The target is the CRISPR-associated protein Cas2 from Rhizobiaceae: MPPFILTFELVKKESAPLYRPLFRDLMRHGAHKYQLSCWLVNVANTAAEVHDYYQRFLLENDRLMVSELTHNHKHERYHKDTDSWIEANPPFR

The starting antibody Fv, numbered sequentially along each chain, was: VH: EVQLVESGGGLVQPGGSLRLSCAASGFTISDHYMHWVRQAPGKGLEWVAVVAADLGITNYADSVKGRFTISADTSKNTAYLQMNSLRAEDTAVYYCSREDIEMLGKLVYWGQGTLVTVSS VL: DIQMTQSPSSLSASVGDRVTITCRASQDTSYLFAWYQQKPGKAPKLLIYSASTLQSGVPSRFSGSRSGTDFTLTISSLQPEDFATYYCQQVSFSSQIYTFGQGTKVEIK

This is the structural model for those sequences.
């Protein structure tokens, strides 16, 4: 199953209680936060399904983009856990 | 191994109440979306309710709103369906089900069901 | 309120036949969509999710496809153990409501 990049811009602070279900749900699916408002999640769905699933935790003016992570990517200066997460959840292509 | 065991079904009169239990093993119930799905004799599947206790989420089918309450008890690792104001049309096998963590929104794990009969 | 219209309601076929079951959702939204198999006296079993992806352990004779709001389950070469009732299912994420089709009973001649 392919890994996905989730990026969002929240109109309220991430600490606002209304977003707690978003972050708890990401955590239960083994998602990994690699930057502010940027997560990796590895689920057996399409990008559209992942987008529509997480949209339900967001406010009307929140922004969300979901894209498949491929081998054609580069990252530097991330937490040590990011490299381990990608190794455990490798891209398809 | 994920296992779900429903219990608490039986014969009850119209207007009565019954509480179904879904005992879970192999996972922590409050970390997951738990569902009740029912099937009247000789009929198709009907979704009844969902709970995600750690998220504070519940929802119900229109046919049971106001009469049924779904809940989860982490200390007993058990989900419940409190059924009040029971009617003949509530007669069904009631299944407990859990969503998968690798497949968003899909009911992968099921118990074997418990029969509820609402009859005079 | 999403409705799932499944057809046919029942069918009879011989071992080795190709069987096709269809399901139509009443709304054109992005879906989580699945097919379930249920044998008499047993709980439902997930066969296909995301329209075309087989659940682990499901034989390759099962396949799924999607065209818009139309979803199709195909059994390429029907086997005796495929005698069952098949249900499509859709989820509305905004309302957290799950909807099943009415079922298709497959009988082996």
């Amino acid at each position: 199953m392919p890994p996905f990049i989730l990026t969002f811009e929240l109109v309220k602070k991430e600490s606002a209680p209304l977003y707690r279900p978003l972050f708890r749900d990401l955590m239960r699916h083994g998602a990994h936060k690699y930057q502010l408002s940027c997560w990796l999640v590895n689920v057996a769905n399409t990008a559209a399904e992942v987008h529509d699933y997480y949209q339900r935790f967001l406010l009307e003016n929140d922004r969300l983009m979901v894209s498949e992570l491929t081998h054609n990517h580069k990252h530097e200066r991330y937490h040590k856990d990011t490299d381990s997460w990608i190794e455990a959840n490798p891209p398809f292509r | 191994e994920v296992q779900l065991v429903e219990s608490g079904g039986g014969l009850v009169q119209p207007g009565g109440s019954l509480r179904l239990s879904c005992a879970a093993s192999g996972f922590t119930i409050s970390d997951h979306y738990m569902h009740w799905v029912r099937q009247a004799p000789g009929k198709g599947l009907e979704w009844v309710a969902v709970v995600a206790a750690d998220l504070g989420i519940t929802n119900y089918a229109d046919s049971v709103k106001g009469r049924f309450t779904i809940s989860a008890d982490t200390s007993k690792n058990t989900a419940y369906l409190q059924m009040n104001s029971l009617r003949a049309e509530d007669t069904a096998v009631y299944y407990c089900s859990r969503e998968d963590i690798e497949m968003l929104g899909k009911l992968v794990y099921w118990g074997q069901g418990t029969l509820v009969t609402v009859s005079s | 309120d999403i409705q799932m219209t499944q057809s046919p309601s029942s069918l009879s076929a011989s071992v080795g036949d190709r069987v096709t079951i269809t399901c139509r959702a009443s709304q054109d939204t992005s879906y989580l969509f699945a097919w379930y198999q249920q044998k008499p006296g047993k709980a439902p079993k997930l066969l296909i999710y995301s329209a075309s992806t087989l659940q682990s352990g499901v034989p390759s004779r099962f396949s799924g496809s999607r065209s818009g709001t139309d979803f199709t389950l195909t059994i390429s070469s029907l086997q005796p153990e495929d005698f069952a009732t098949y249900y499509c299912q859709q989820v509305s994420f905004s309302s957290q409501i799950y909807t099943f089709g009415q079922g298709t009973k497959v009988e082996i001649k």

Every structure and every change in binding described here was computed, not measured.

The first mutant, heavy-chain Glu102 to Ile with light-chain Phe93 to Arg, was computed to bind far more weakly than the starting design, and the changes were dropped. Glu102 had packed against the target's Met1 and made a main-chain hydrogen bond with Ala44, while Phe93 lay against its Asp52, Tyr53 and Arg56. The mutant could not be placed reliably, so neither change could be singled out.

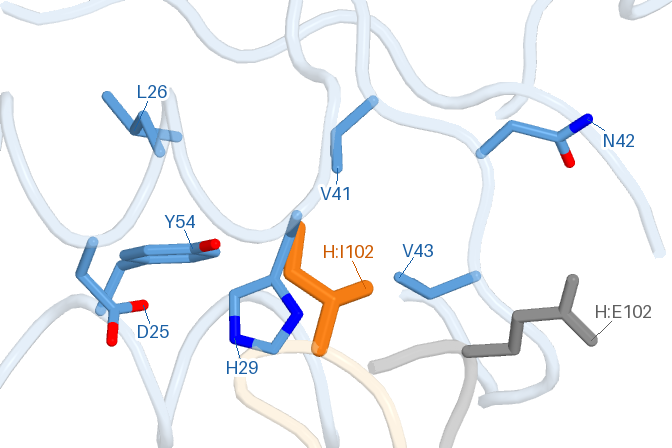
Heavy-chain Glu102 to Ile on the earlier pose, near target His29, Asn42 and Val43, with the old side chain gray, the new one orange and the target blue. Throughout, dashed lines are the polar contacts of just the one model drawn; the text goes by what most predictions agree on, which may be fewer bonds.

The binder with heavy-chain Tyr33 to Arg and Ile101 to Asn was predicted to fall far short of the starting design. Tyr33 had hydrogen-bonded to the target's Asp25 and Arg56 and packed on Arg28 and Arg56; the Ile101 backbone bonded to its His29. No dependable pose emerged. An arginine between two target arginines may have been repelled, though it was not tested alone.

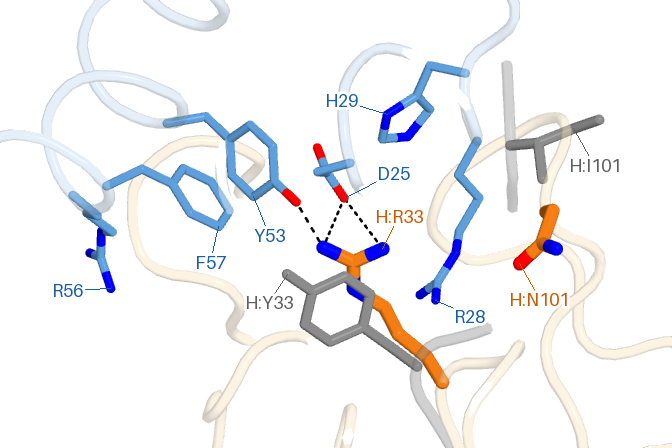
Heavy-chain Tyr33 to Arg and Ile101 to Asn, with target Asp25, Arg28, His29 and Arg56.

With heavy-chain Glu102 to Leu and light-chain Phe93 to Tyr, predicted binding appeared unaffected, and the starting design stayed. Leu102 kept both contacts with the target's Met1 and Ala44, suggesting that the charge was dispensable. Tyr93 packed only on the target's Arg56, which heavy-chain Tyr33 let go.

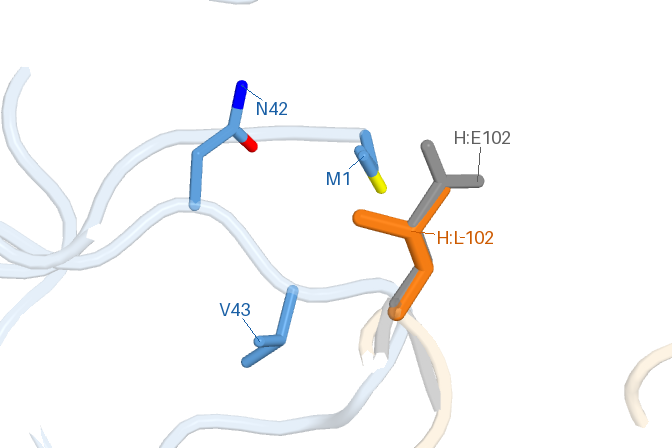
Heavy-chain Glu102 to Leu, with target Met1, Asn42 and Val43.

Under heavy-chain Ile101 to Leu and light-chain Gln96 to Ile, the modelled interaction was favored, and this became the best design so far. Leu101 gave up the backbone bond to the target's His29, but Ile96 packed against its Arg56, which glutamine had only grazed. Heavy-chain Tyr33 traded packing on Arg56 for packing and a hydrogen bond with the target's Tyr53, and heavy-chain Leu55 reached its Asp25. The gain may have come from this wider resettling.

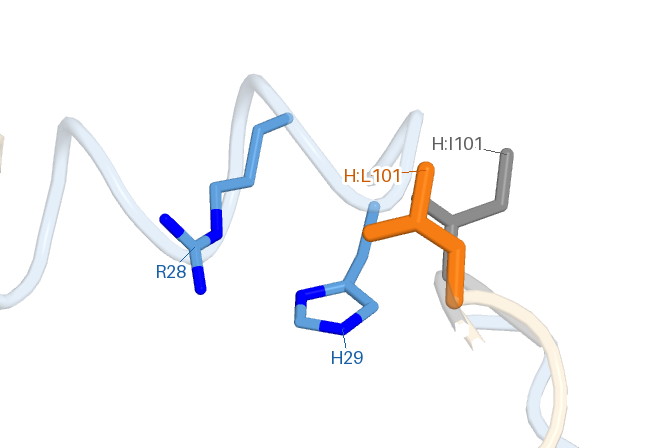
Heavy-chain Ile101 to Leu, with target Arg28 and His29.

Heavy-chain Asp54 to Met with light-chain Leu32 to His ranked far below the best design so far in predicted binding. Asp54 had lain against the target's Arg24, bonding through its backbone, and Leu32 against its Glu49. The mutant had no trustworthy pose; losing an acid beside arginine and making a packing residue polar were both plausible costs.

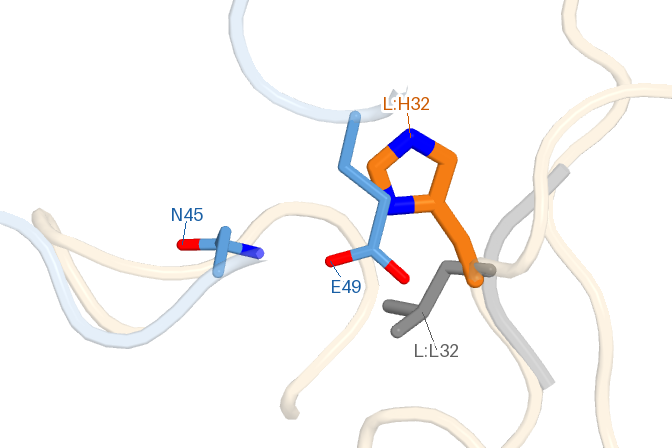
Light-chain Leu32 to His on the earlier pose, with target Asn45 and Glu49.

Computed binding was essentially unaltered for heavy-chain Leu55 to Ile with light-chain Ser50 to Gly, and neither was kept. Ile55 lost the target's Arg28 but still covered Pro21, Arg24, Asp25 and Phe57. Glycine removed the serine's hydrogen bond to the target's Glu49, perhaps offset by a salt bridge gained between heavy-chain Asp54 and Arg24.

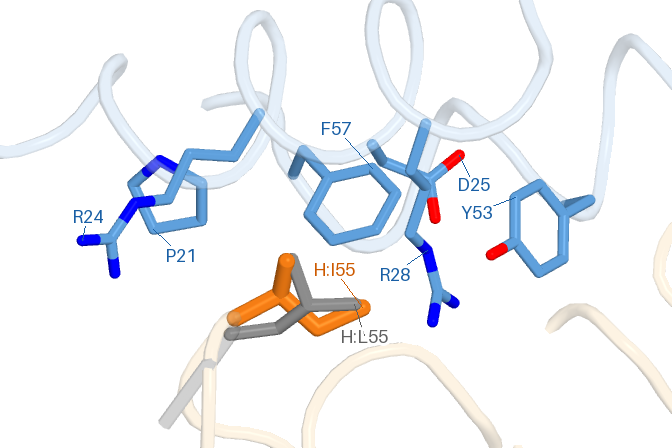
Heavy-chain Leu55 to Ile, with target Pro21, Arg24, Asp25, Arg28 and Phe57.

The binder with heavy-chain Ile57 to Val and light-chain Phe93 to Tyr was predicted to underperform the best design so far by a wide margin. The shorter valine no longer reached the target's Phe57. Tyr93 kept the target's Asp52 and Tyr53 but lost phenylalanine's packing on Glu49 and backbone bond to Arg56. Tyr93 had been tolerated earlier, so the valine or the altered background may have mattered.

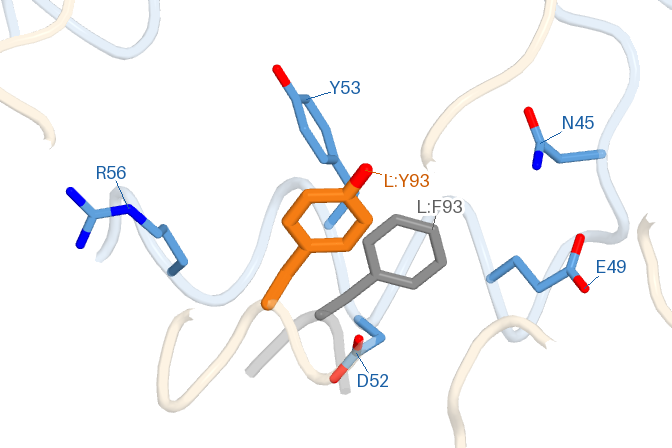
Light-chain Phe93 to Tyr, with target Glu49, Asp52, Tyr53 and Arg56.

In the presence of heavy-chain Ser30 to Pro, Ile57 to Arg and Glu102 to Gln, predicted binding was diminished. Pro30 stayed peripheral and Gln102 preserved glutamate's contacts. Arg57 still packed on the target's Phe57 and added a bond to the Arg56 backbone, while heavy-chain Tyr33 lost its bond to the target's Tyr53. That exchange did not clearly explain the decline.

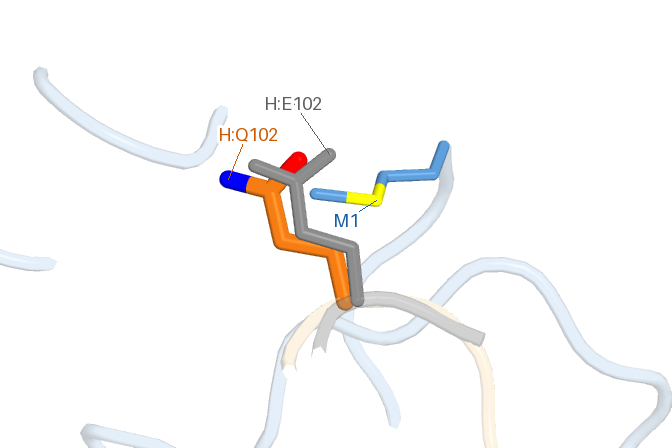
Heavy-chain Glu102 to Gln, with target Met1.

Light-chain Phe93 to Lys, on its own, favored the modelled interaction and was carried forward. Lysine gave up the ring's packing on the target's Glu49 and Tyr53, remaining against Asp52 with a main-chain bond to Arg56. Heavy-chain Tyr33 lost its hold on Tyr53 and Arg56, but heavy-chain Lys106 gained a salt bridge to Glu49, and light-chain Tyr31 settled on the target's Ala48 and Glu49. Removing the ring probably let the antibody reseat on this acidic helix. Charge may have helped, though arginine here had failed alongside another change.

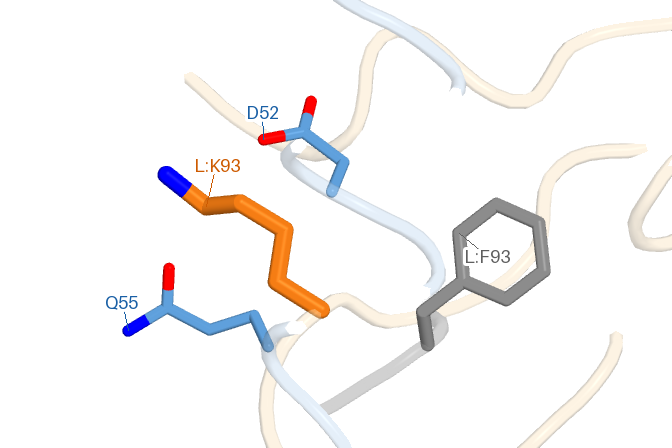
Light-chain Phe93 to Lys, with the old binder laid onto the new pose beside target Asp52 and Gln55.

Prediction placed light-chain Tyr31 to Asp far below the best design so far. The tyrosine had covered the target's Ala48, Glu49 and Asp52, bonding to Asp52 through its backbone. No convincing pose remained, probably because aspartate both removed the ring and set a negative charge beside two others.

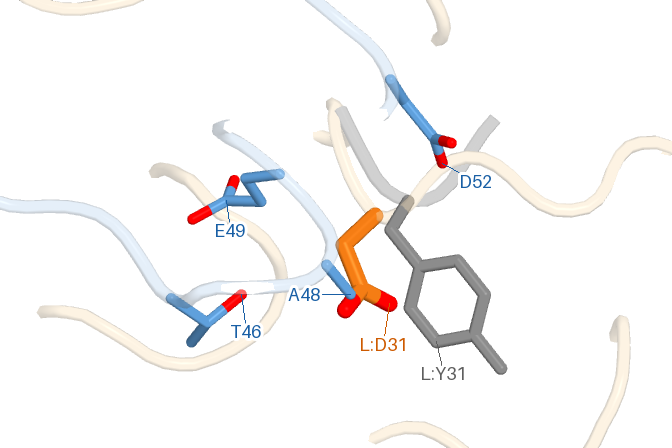
Light-chain Tyr31 to Asp on the earlier pose, with target Ala48, Glu49 and Asp52.

Tighter binding was computed for heavy-chain Met103 to Ile with light-chain Tyr49 to Arg and Ile96 back to Gln, making this the best design so far. Position 103 only brushed the target's Ala44 and Asn45 either way, while Arg49 and Gln96 loosened the packing on its Ala44 and Arg56, respectively. The contacts did not explain the gain, although Arg49 brought positive charge near the target's Glu49.

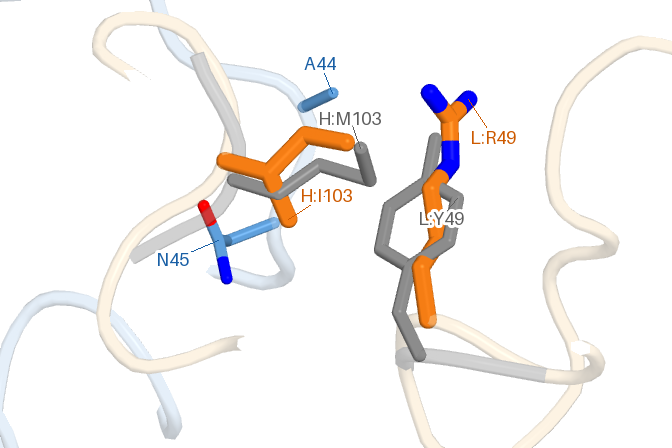
Light-chain Tyr49 to Arg and heavy-chain Met103 to Ile, with target Ala44 and Asn45.

The binder with heavy-chain Leu55 to Asp was expected to underperform the best design so far. Aspartate formed a salt bridge with the target's Arg28 but surrendered leucine's packing across Arg24, Asp25 and Arg28. Heavy-chain Asp31 and Asp54 lost their backbone bonds to those arginines, and light-chain Tyr98 its bond to the target's Arg56. Despite some new contacts elsewhere, the ion pair apparently could not replace a hydrophobic side chain lying along the arginine stems.

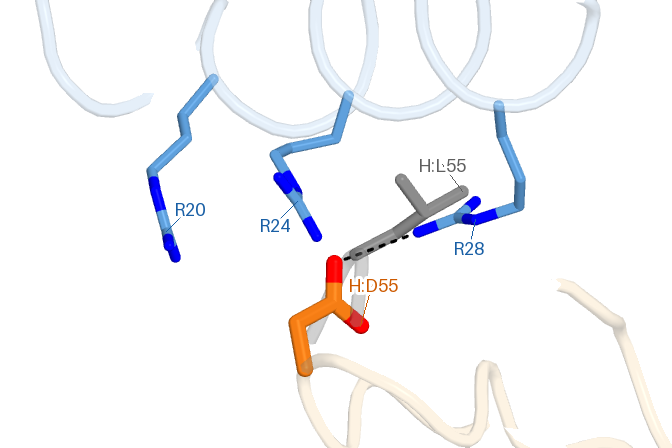
Heavy-chain Leu55 to Asp, with the old binder laid onto the new pose beside target Arg20, Arg24 and Arg28.

With heavy-chain Leu101 to Pro and light-chain Ser30 to Tyr and Phe33 to Ile, predicted binding dropped sharply. Pro101 kept a backbone bond to the target's His29 that leucine had by then recovered, and position 33 stayed marginal. Tyr30 and light-chain Leu32 slipped off the target's Asp52, and light-chain Lys93 lost its main-chain bond to Arg56, although light-chain Gln96 gained a hold there. The light chain seemed to have been unseated.

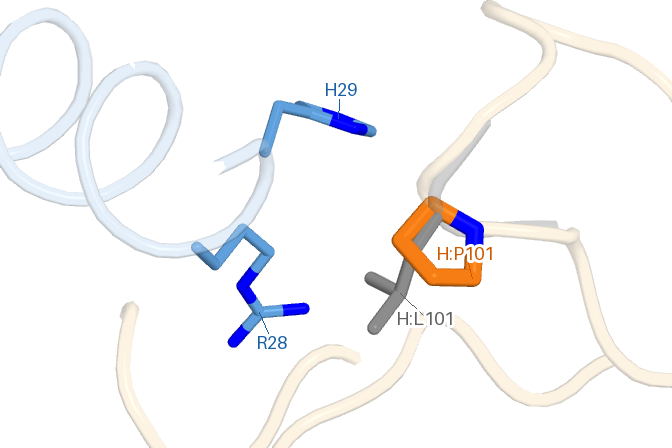
Heavy-chain Leu101 to Pro, with target Arg28 and His29.

Under heavy-chain Leu104 to Lys and light-chain Val91 to Pro, the modelled interaction was strongly disfavored. Leu104 had nestled among the target's His29, Val43, Asn45, Val50 and Tyr53, with a backbone bond to Asn45, and Val91 had packed on its Arg56. The complex could not be modelled with confidence. Burying a charge in that largely nonpolar pocket was a likely cost, though proline may also have distorted its loop.

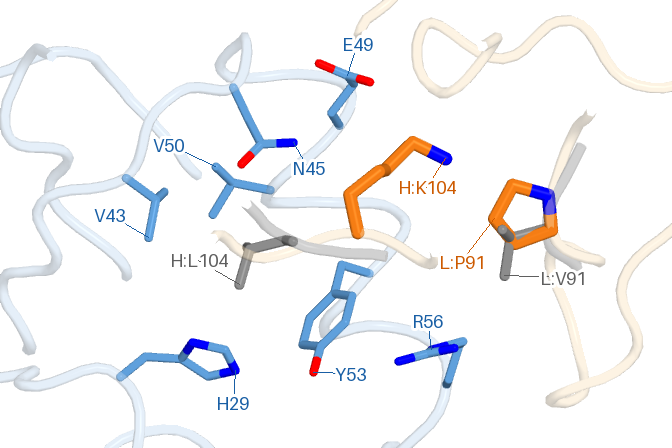
Heavy-chain Leu104 to Lys and light-chain Val91 to Pro on the earlier pose, with target His29, Val43, Val50, Tyr53 and Arg56.

Heavy-chain Tyr33 to Asp and Leu104 to Ile, with light-chain Arg49 back to Tyr, ranked far below the best design so far in predicted binding. Again there was no reliable pose. Asp33 replaced a ring that packed on the target's Arg28 and bonded to Asp25, potentially setting acid against acid. The pocket residue and the peripheral Arg49 changed too, so the blame could not be divided.

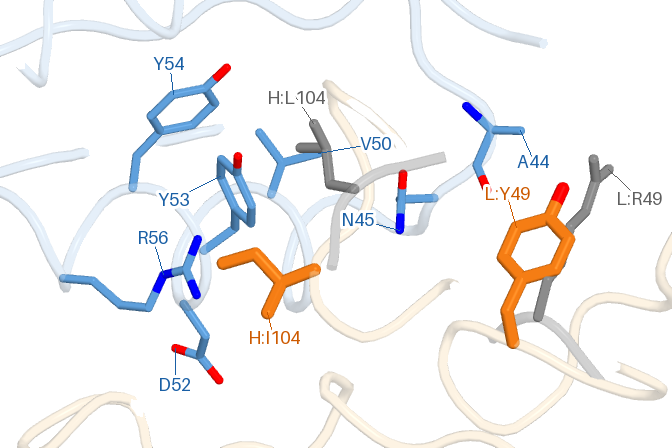
Heavy-chain Leu104 to Ile and light-chain Arg49 to Tyr on the earlier pose, with target Ala44, Asn45, Val50 and Tyr53.

Much weaker binding was computed for heavy-chain Asp100 to Gln with light-chain Leu32 to Lys. Asp100 had only skimmed the target's His29, whereas Leu32 packed across its Glu49, Asp52 and Tyr53. As with His32, no credible pose was found, hinting that this spot needed nonpolar packing despite the nearby acids, though neither change at 32 was tested alone.

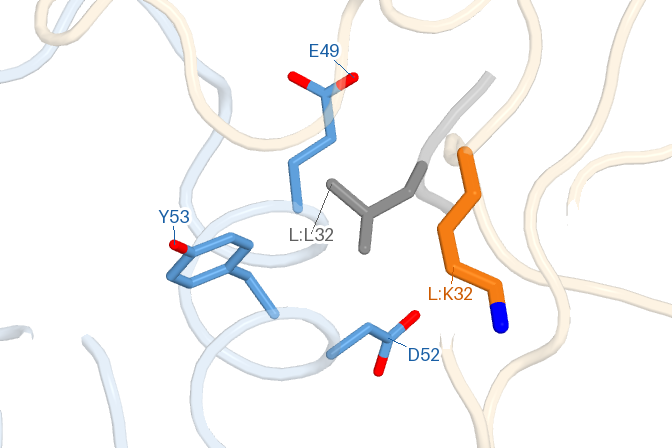
Light-chain Leu32 to Lys, with target Glu49, Asp52 and Tyr53.

The binder with heavy-chain Asp100 to Ser and Ile103 back to Met was predicted to outbind the best design so far, and replaced it. Both positions remained at the fringe of the interface. However, heavy-chain Leu104 extended to the target's Tyr54 and heavy-chain Leu55 regained its Pro21, while light-chain Tyr31 lost packing on its Asp52. The benefit was probably indirect, through the seating of the loops.

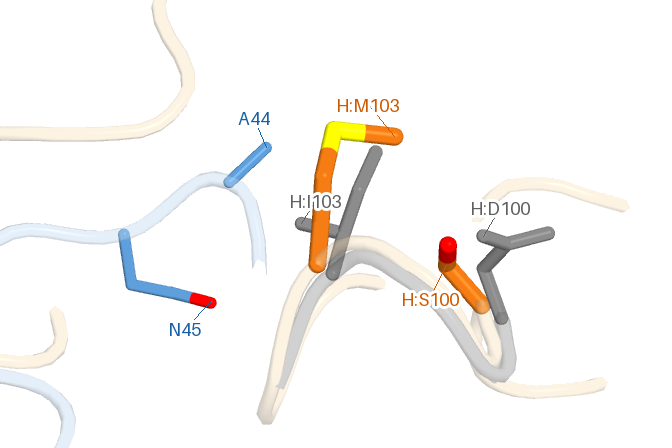
Heavy-chain Ile103 to Met and Asp100 to Ser, with target Ala44 and Asn45.

With heavy-chain Met103 to Ile and Leu104 to Ile, plus light-chain Gln96 to Asn, predicted binding was greatly diminished. Ile103 stayed peripheral, and Ile104 kept most pocket contacts but no longer reached the target's Tyr54. Asn96 bonded to and packed on the target's Arg56, while light-chain Tyr98 lost its own bond there. Light-chain Ser50 also released the target's Glu49, and heavy-chain Leu55 its Pro21. Isoleucine's branching may have fitted the pocket poorly, but it was never isolated.

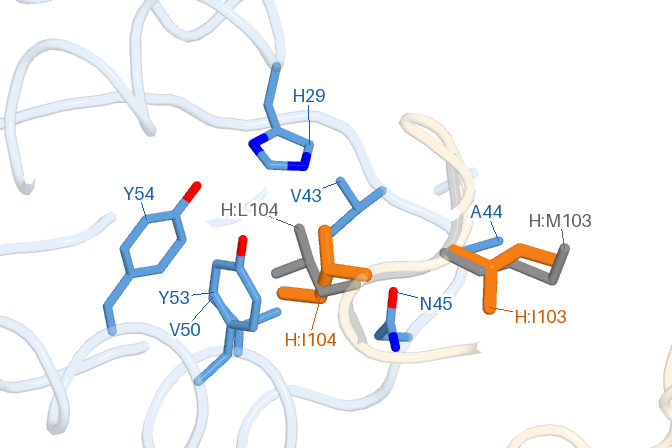
Heavy-chain Leu104 to Ile and Met103 to Ile, with target His29, Val43, Ala44, Val50, Tyr53 and Tyr54.

The best design overall carried heavy-chain Asp100 to Ser and Ile101 to Leu, and light-chain Tyr49 to Arg and Phe93 to Lys. It had a confidently modelled interface and was predicted to bind far better than the start: VH: EVQLVESGGGLVQPGGSLRLSCAASGFTISDHYMHWVRQAPGKGLEWVAVVAADLGITNYADSVKGRFTISADTSKNTAYLQMNSLRAEDTAVYYCSRESLEMLGKLVYWGQGTLVTVSS VL: DIQMTQSPSSLSASVGDRVTITCRASQDTSYLFAWYQQKPGKAPKLLIRSASTLQSGVPSRFSGSRSGTDFTLTISSLQPEDFATYYCQQVSKSSQIYTFGQGTKVEIK

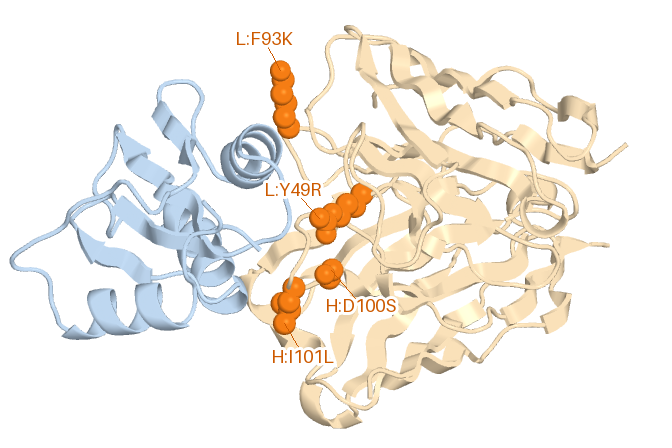
The final complex, with the target pale blue, the binder pale orange and side chains that differ from the start as orange spheres.

The predictions favored leucine at heavy-chain 104, filling the target's pocket of His29, Val43, Val50, Tyr53 and Tyr54 and bonding through its backbone to Asn45. Heavy-chain 102 held the target's Ala44 through its main chain and could do so with several side chains. Along the target's Pro21 to Arg28 helix, they favored a hydrophobic residue at heavy-chain 55, tyrosine at 33 bonding to Asp25, and Asp31 and Asp54 engaging Arg28 and Arg24.

On the helix bearing the target's Glu49 and Asp52, they favored packing by light-chain Tyr31 and Leu32, flanked by small light-chain Ser30 and the lysines at light-chain 93 and heavy-chain 106, with light-chain Val91 and Tyr98 holding the target's Arg56. The clearest things to avoid were acids at light-chain 31 and heavy-chain 55. Replacing heavy-chain Tyr33 or Leu104, or light-chain Leu32, also fared badly in every prediction, though always alongside other changes.